Scientist: The site on ribosome hibernation promoting factor from Gammaproteobacteria mixes exposed backbone, hydrophobic side chains and a helix rich in lysine and arginine. How does an antibody Fv cover the oily parts while satisfying the polar ones?

The target is: MQISVSGHHVQVTEAIEQYIHKKLGRLEKHFQPILSSQVVLTVDRNRQKAESTIHISGVEVFAEAESDNLYASIDKMSKKLDRKIIELKRKWVSKRHQGRQHNSE

The starting Fv is: VH: QVQLVQSGAEVKKPGASVKVSCKGSGYKFTEYSLHWVRQAPGQRLEWIGEIFPTRGFTRYNQKFKGRVTLTVDISASTAYMELSSLRSEDTAVYYCARFNTDLFALDIWGQGTLVTVSS VL: DVVMTQSPLSLPVTPGEPASISCRSSQSLEGILALFYLNWYLQKPGQSPQLLIYGVDSLASGVPDRFSGSGSGTDFTLKISRVEAEDVGVYYCMQLFQYPLTFGQGTKVEIK

The predicted pose of the binder on its target:
Amino acid sequence: MQISVSGHHVQVTEAIEQYIHKKLGRLEKHFQPILSSQVVLTVDRNRQKAESTIHISGVEVFAEAESDNLYASIDKMSKKLDRKIIELKRKWVSKRHQGRQHNSE
Amino acid sequence: QVQLVQSGAEVKKPGASVKVSCKGSGYKFTEYSLHWVRQAPGQRLEWIGEIFPTRGFTRYNQKFKGRVTLTVDISASTAYMELSSLRSEDTAVYYCARFNTDLFALDIWGQGTLVTVSS
Amino acid sequence: DVVMTQSPLSLPVTPGEPASISCRSSQSLEGILALFYLNWYLQKPGQSPQLLIYGVDSLASGVPDRFSGSGSGTDFTLKISRVEAEDVGVYYCMQLFQYPLTFGQGTKVEIK
């Protein structure tokens, strides 16, 4: 997975990038190899926001989270992405079974 | 009824630009990515790129990067492909196609737009 | 780029006969979701491509069951058990495993 990280009013440090790579890298256990991610970090007064958009061929998956801690926001955002990707996988498996029923006659 | 309707045929000279439109109807335009594919006479289908309407994210075949621009007008449910610095080898039928995430496939295609580049 | 190679490129058939089209990729299309990355399209004369088969072996809506798909890894096959006149056109395989998305050369099926 190729991950790009940008910051709005926050410096994207090596520690932040390593944390993001760790958390988003776990998503690849569901899909390989067509995942890329654009991560945007925003700090605004008492809010620290993390958003990520995952792209695979023709599919876009988005998640975001806010809290008073940027690492917590990244963790929560990554858990939302994980859940969404699992749901997509289940849907695609189910849809294939419907199409295969037509073929198996 | 889900449809993609493209703009009409174009004749262009080398060095010019062309902008092809693709209007979607019968579905929620922002929920599906749109892809552009071309077919030169007697040649295979060739993927140009994709656009995700909601955030405007684009991905291009490197063959066309620098000459192609994909855009959308969400309020008009319309996508555009602009190809610049046209050459005679750009003569082709250009298709837009919708990506269906349930099927993991391009399921609905526009009727195609013939672009002829001649001196 | 993943190169998709179809054979044959031209396939004349008599109506009622079976047809078989091969598609081979230059690299394995297997990932965690290996069977989602290969689709088949038919382009009838004067028409846009239409989806026939998605996920290697799943028929698109409205596609008759005389069509079937199979394969894995680098080798994939489309079969028509009994060709009908409406089946003439050019068949393309398409890979979705890696950017850029790529198509085979096409196989022209025609009545002889």
């Amino acid at each position: 997975m190729q991950i790009s990280v940008s910051g709005h009013h926050v410096q994207v440090t090596e520690a932040i990038e390593q944390y993001i790579h760790k958390k988003l890298g776990r998503l690849e256990k569901h899909f390989q190899p067509i995942l890329s991610s654009q991560v945007v970090l925003t700090v605004d007064r008492n809010r620290q926001k993390a958003e990520s958009t995952i792209h695979i061929s023709g599919v876009e998956v988005f998640a975001e989270a806010e809290s008073d801690n940027l690492y917590a926001s990244i963790d929560k955002m990554s858990k939302k992405l994980d859940r969404k990707i699992i749901e997509l996988k289940r849907k695609w498996v189910s849809k294939r079974h419907q199409g295969r029923q037509h073929n198996s006659e | 009824q889900v449809q993609l309707v493209q703009s009409g045929a174009e004749v262009k000279k080398p060095g010019a630009s062309v902008k092809v439109s693709c209007k979607g109807s019968g579905y929620k335009f922002t929920e599906y990515s749109l892809h552009w594919v071309r077919q030169a006479p007697g040649q295979r289908l060739e993927w140009i790129g994709e656009i995700f309407p909601t955030r405007g994210f684009t991905r291009y075949n490197q063959k066309f990067k620098g000459r192609v621009t994909l855009t959308v007008d969400i309020s008009a449910s319309t996508a555009y492909m602009e190809l610049s610095s046209l050459r005679s080898e750009d003569t082709a039928v250009y298709y837009c196609a919708r990506f269906n995430t349930d099927l993991f496939a391009l399921d609905i295609w526009g009727q195609g737009t013939l672009v002829t580049v001649s001196s | 780029d993943v190169v998709m190679t179809q054979s044959p490129l031209s396939l004349p058939v008599t109506p009622g006969e079976p047809a078989s089209i091969s598609c081979r990729s230059s690299q394995s299309l297997e990932g965690i979701l290996a069977l989602f990355y290969l689709n088949w399209y038919l382009q009838k004369p004067g028409q846009s491509p239409q989806l026939l088969i998605y996920g290697v072996d799943s028929l698109a809506s409205g596609v008759p069951d005389r069509f079937s798909g199979s394969g894995s890894g680098t080798d994939f096959t489309l079969k028509i058990s009994r060709v009908e006149a409406e089946d003439v056109g050019v068949y393309y395989c398409m890979q979705l495993f890696q950017y850029p998305l790529t198509f085979g050369q096409g196989t022209k099926v025609e009545i002889k």

Colleague: All structures and binding effects here are predicted by computation, not measured. Numbering is sequential along each chain and follows no antibody scheme.

Scientist: What happens with heavy F57T, light F36N and light D57L together?

Colleague: Heavy F57 rests on target Q38 and H55, and light F36 on target W92, V93 and R96. Light D57 forms salt bridges with target R96 and R100. The variant ranks lower, with no reliable pose. Losing aromatic packing or charge pairing could each be responsible.

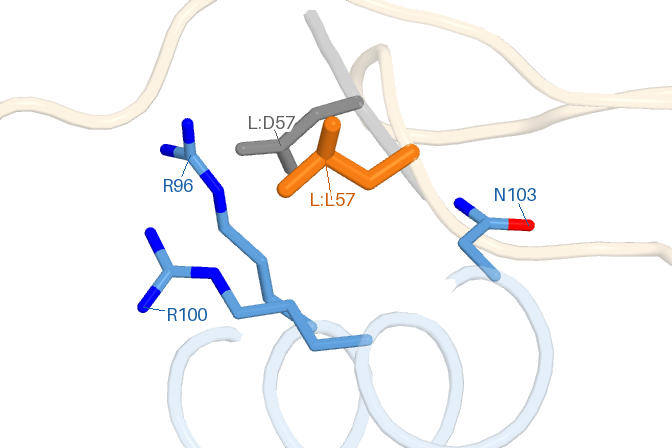
Light D57L near target R96, R100 and N103, with the old side chain gray, the new one orange and target residues blue. Only one of the repeated predictions is pictured each time, with dashes for its possible hydrogen bonds; the text follows the consensus of the predictions, so the two can differ.

Scientist: And heavy R55G alone?

Colleague: This CDR-H2 arginine pairs with target E60 and lies against F62. The swap is expected to hurt. The pose is uncertain, but glycine offers neither charge nor reach, which probably explains the loss.

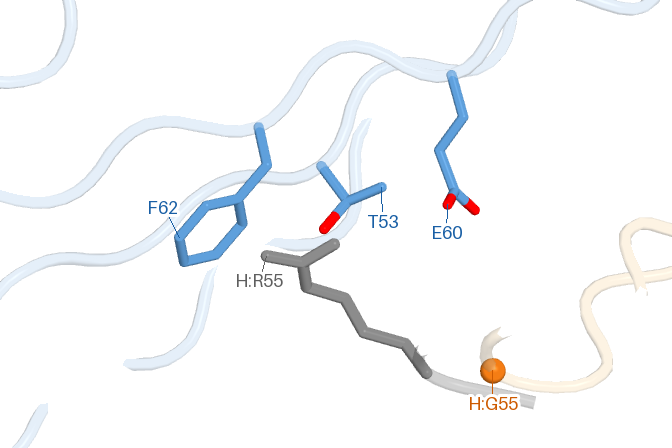
Heavy R55G beside target T53, E60 and F62.

Scientist: What about light L35F with light S58W?

Colleague: Light L35 touches target R96, while light S58 hydrogen-bonds to that arginine's backbone and meets target G99. The pair is predicted to destabilize the complex and gives no dependable geometry. Either ring might crowd the helix.

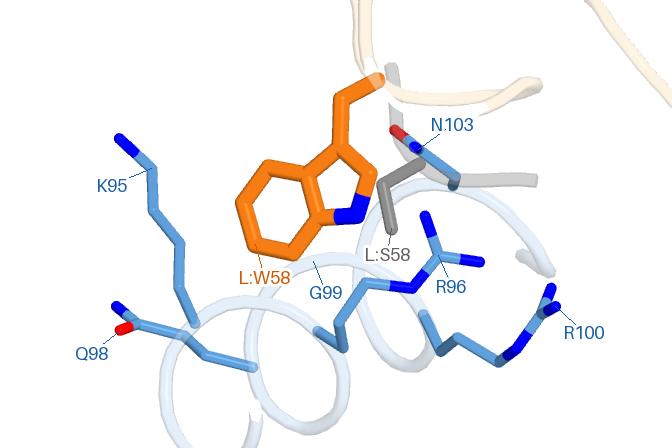
Light S58W with target R96, G99 and R100.

Scientist: How does heavy T101I fare?

Colleague: In CDR-H3, T101 contacts target V59, and its backbone hydrogen-bonds to target W92. Isoleucine ranks lower. With no trustworthy pose, I can only suggest that the position prefers a smaller or more polar side chain.

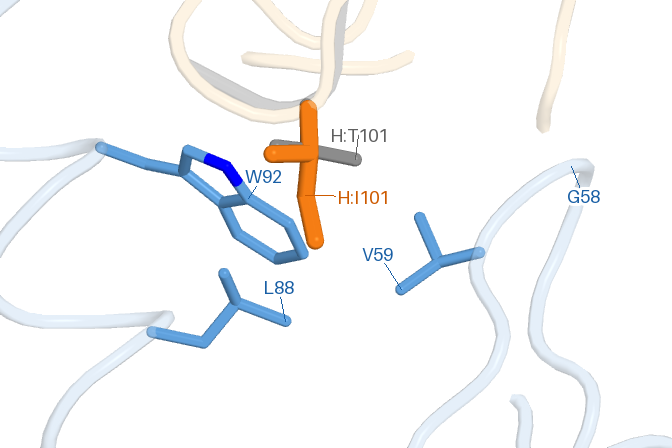
Heavy T101I among target V59, L88 and W92.

Scientist: What does heavy F52E do?

Colleague: This CDR-H2 ring spans target H55, G58, V59 and E60. Replacing it is expected to hurt badly, and no clear pose emerges. Glutamate likely sacrifices broad packing while bringing negative charge close to target E60.

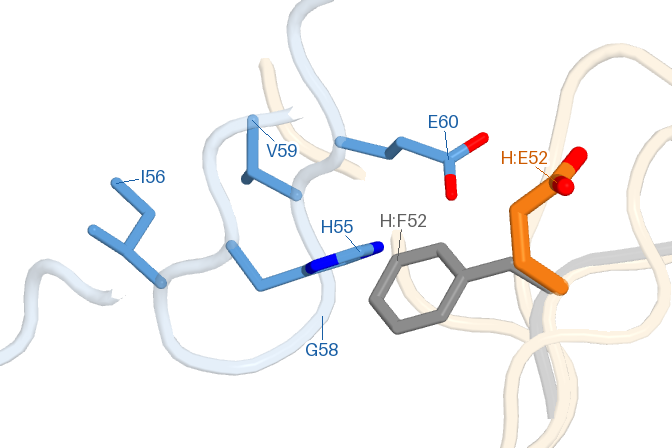
Heavy F52E laid onto the earlier design's pose, with target H55, G58, V59 and E60.

Scientist: Suppose we take heavy F52L, with light L33Y and light Q98Y?

Colleague: Heavy F52 covers that same patch, light L33 sits against target F31, K89 and W92, and light Q98 has no consistent partner. This variant ranks far lower and cannot be placed reliably. Leucine may be a poor substitute for the flat ring, though the light swaps could contribute.

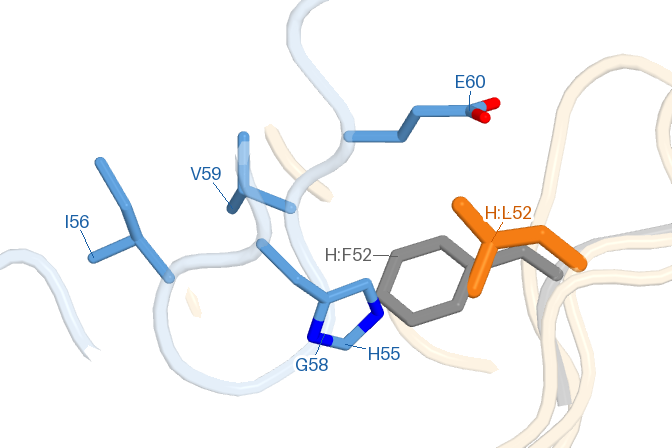
Heavy F52L facing target H55, G58, V59 and E60.

Scientist: And light L101F?

Colleague: L101, in CDR-L3, only grazes target S57. The swap is predicted to stabilize the complex, so this variant replaces the start as the working design. Phenylalanine packs against target L35 and S57, plausibly filling spare room. That apparently outweighs losses at target G58, where heavy S33 stops packing and heavy E50 loses its hydrogen bond.

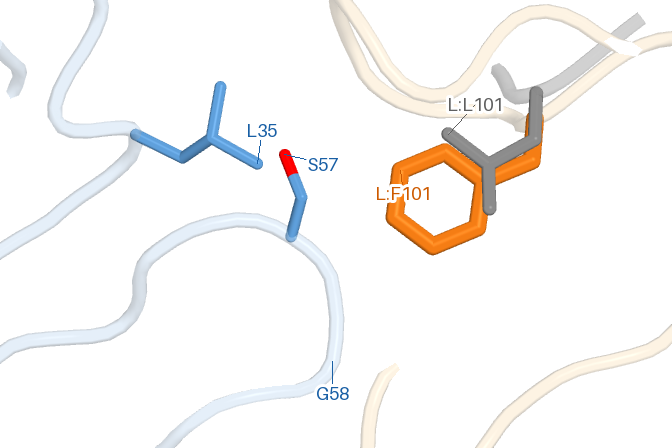
Light L101F next to target L35, S57 and G58.

Scientist: What comes of adding heavy F99V, light I32F and light Q98G?

Colleague: Heavy F99 lies over target S57, G58 and V59. Light I32 currently touches target K29 and Q32, and light Q98 brushes target L35. The combination ranks higher, and all three swaps carry forward. Heavy V99 packs only against target G58, light F32 skims target H30, F31, Q32 and K89, and light G98 stays marginal. Heavy R59 also loses its hydrogen bond to target S36, so the contacts don't explain the gain.

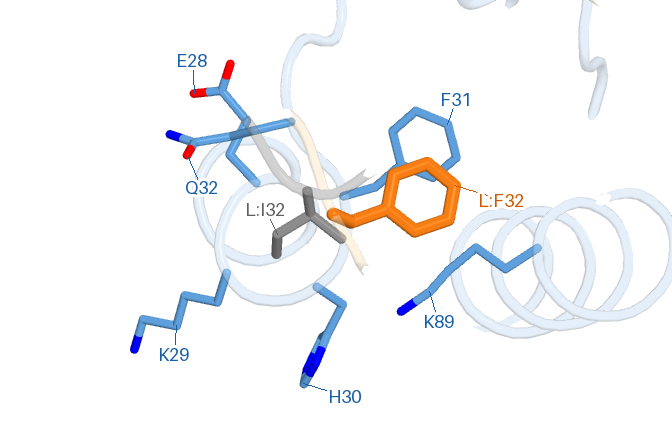
Light I32F near target K29, H30, F31, Q32 and K89.

Scientist: How about heavy S33Y, heavy F57L and light Y37T?

Colleague: Heavy S33 hydrogen-bonds to the backbone of target G58, heavy F57 covers target Q38 and H55, and light Y37 rests on target P33. These swaps are predicted to destabilize the complex greatly. The pose shifts: heavy Y33 meets target H55 and E60, heavy L57 makes only glancing contacts, and light T37 keeps target P33. Despite new hydrogen bonds elsewhere, heavy F52 loses target H55, G58 and V59, suggesting that the bulky tyrosine displaces it.

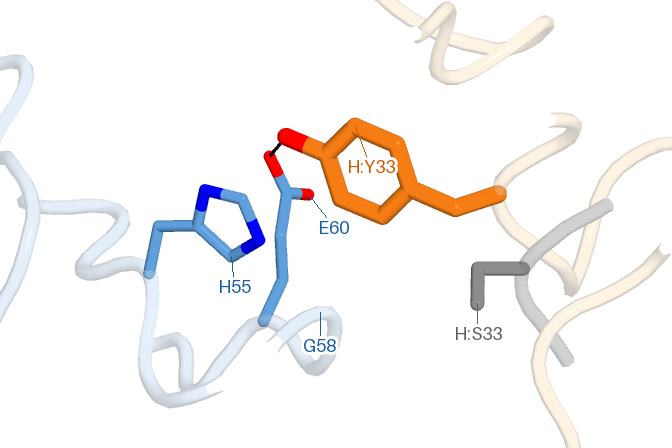
Heavy S33Y with target H55, G58 and E60.

Scientist: What of light F32Y with light Y99F?

Colleague: Light F32 has faint contacts that include target K89, and light Y99 leans on target L35. The variant ranks below the working design. Light Y32 gains a hydrogen bond to target K89, and heavy R59 regains target S36, but light F99 has no stable contact. The new bonds may not repay the lost packing.

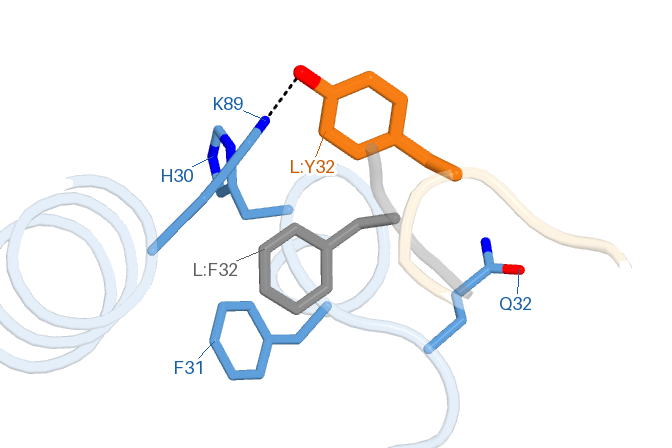
Light F32Y beside target H30, F31, Q32 and K89.

Scientist: And heavy V99G with light G31V?

Colleague: Heavy V99 touches target G58, while light G31 just reaches target Q32 and P33. The pair is expected to hurt severely, and the pose is unresolved. Removing one valine might leave a cavity, while adding the other might strain CDR-L1.

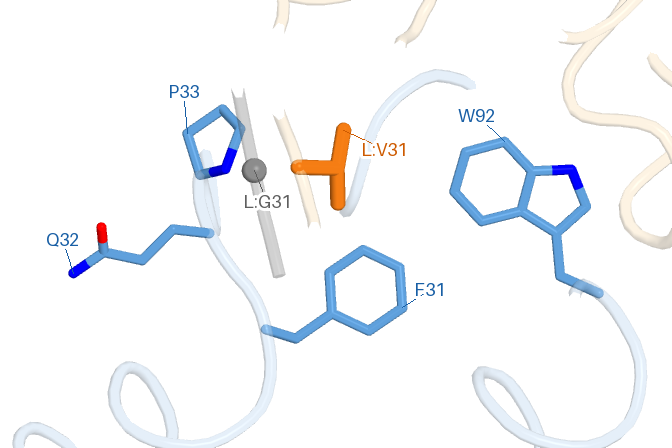
Light G31V near target F31, Q32, P33 and W92.

Scientist: What does light L33F do by itself?

Colleague: Light L33 now contacts target K89. The variant ranks about level, so the working design stays. The ring adds target H30, and light F32 settles against target Q32, but extra contact brings no clear predicted benefit.

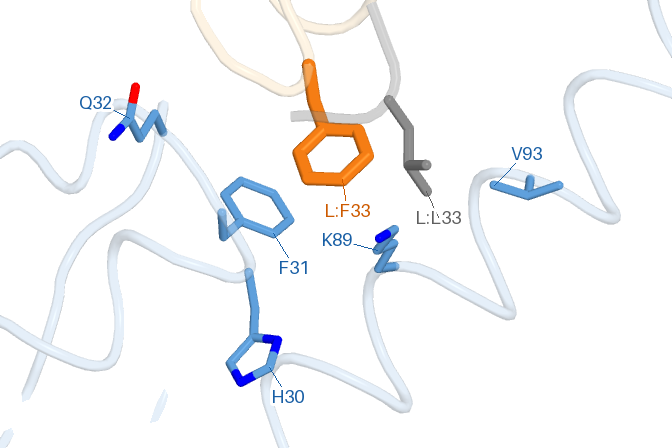
Light L33F among target H30, F31, Q32 and K89.

Scientist: How do heavy S33K and heavy V99M fare together?

Colleague: Both existing residues meet target G58, serine through a hydrogen bond to its backbone and valine through packing. The variant ranks far lower, without a credible pose. Longer side chains probably fit poorly against this loop, though neither swap is isolated.

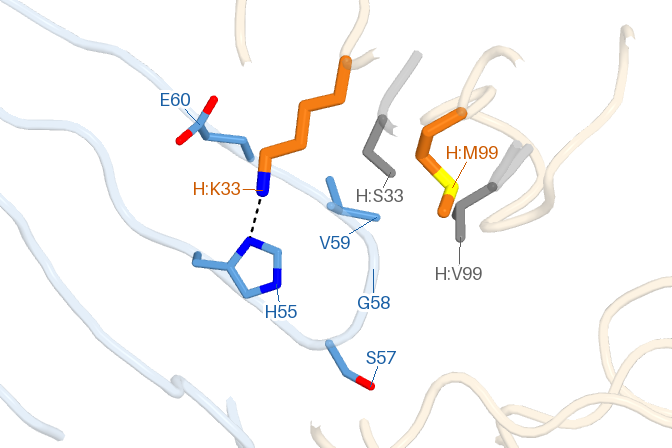
Heavy S33K and heavy V99M around target S57, G58 and V59.

Scientist: What if light L33F comes with light F36I and light Y37F?

Colleague: Light L33 touches target K89, light F36 by now has no persistent contact, and light Y37 sits on target P33. Together the swaps are expected to help, and they join the working design. Light F33 packs against target F31, I86 and K89, light F37 against target P33 and S57, and light I36 remains unengaged. Light F32 also gains target I85, although heavy F104 loses target L88. Better hydrophobic coverage is a plausible cause. Since light L33F alone is neutral, the gain seems to need at least one companion.

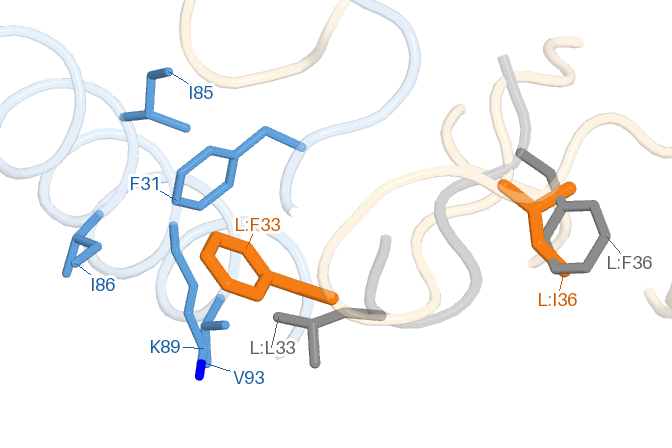
Light L33F and light F36I with target F31, I85, I86, K89 and V93.

Scientist: And heavy N100D with light A34G?

Colleague: Neither existing residue holds a steady contact with the target. The pair is predicted to stabilize the complex and is kept. The new residues make no steady contact either, but heavy D102 gains a salt bridge to target K91, and the backbones of heavy T101 and D102 hydrogen-bond to target W92 and R96, respectively. Meanwhile light F33 loses target I86, and light D57 its bridge to target R96. The effect is probably indirect, through loop shape or added negative charge near the basic helix.

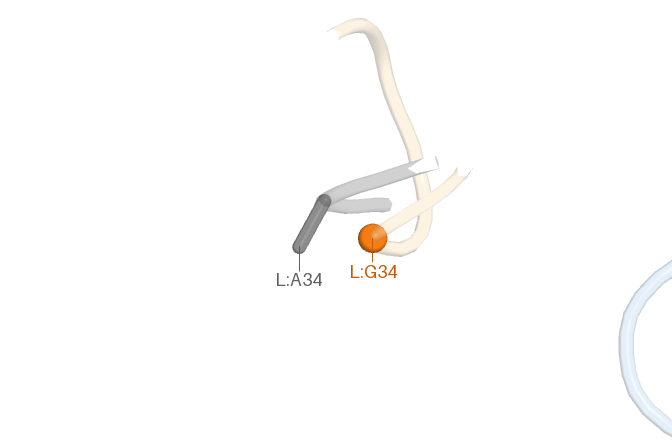
Light A34G, with no target residue close enough to be drawn.

Scientist: Which design comes out best overall?

Colleague: That one, which ranks far higher than the start and has a confidently predicted interface. It carries heavy F99V and N100D, plus light I32F, L33F, A34G, F36I, Y37F, Q98G and L101F.

Its sequence is: VH: QVQLVQSGAEVKKPGASVKVSCKGSGYKFTEYSLHWVRQAPGQRLEWIGEIFPTRGFTRYNQKFKGRVTLTVDISASTAYMELSSLRSEDTAVYYCARVDTDLFALDIWGQGTLVTVSS VL: DVVMTQSPLSLPVTPGEPASISCRSSQSLEGFFGLIFLNWYLQKPGQSPQLLIYGVDSLASGVPDRFSGSGSGTDFTLKISRVEAEDVGVYYCMQLFGYPFTFGQGTKVEIK

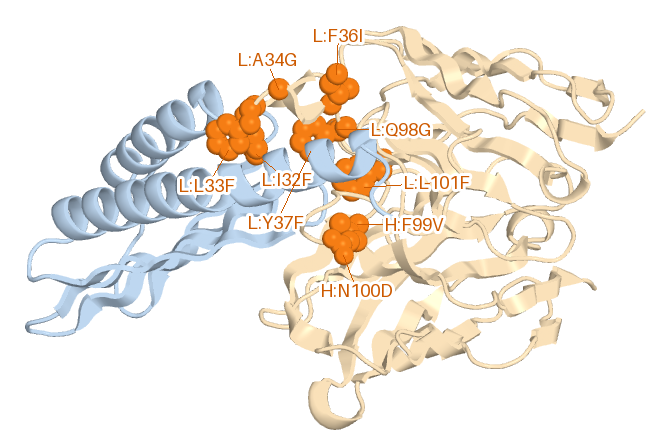
The whole final complex, with the target pale blue, the binder pale orange and side chains that differ from the start as orange spheres.

Scientist: So what does this target want from a binder?

Colleague: Around the target's S57 and G58 loop, the predictions favor phenylalanine at heavy 52 and light 101, with heavy F104 also packing there. They suggest compact residues nearby: serine at heavy 33, valine at heavy 99 and threonine at heavy 101. Phenylalanines at light 32, 33 and 37 together cover target F31, P33, I85 and W92, though their support comes from combined swaps.

The modelled interface also favors matched charges, with heavy R55 facing target E60, heavy D102 facing target K91 and light D57 facing target R100. The predictions argue against removing the heavy F52 ring or the heavy R55 side chain, and against isoleucine at heavy 101. More tentatively, they discourage bulk at heavy 33, light 31 and light 58, where small residues sit close to the target.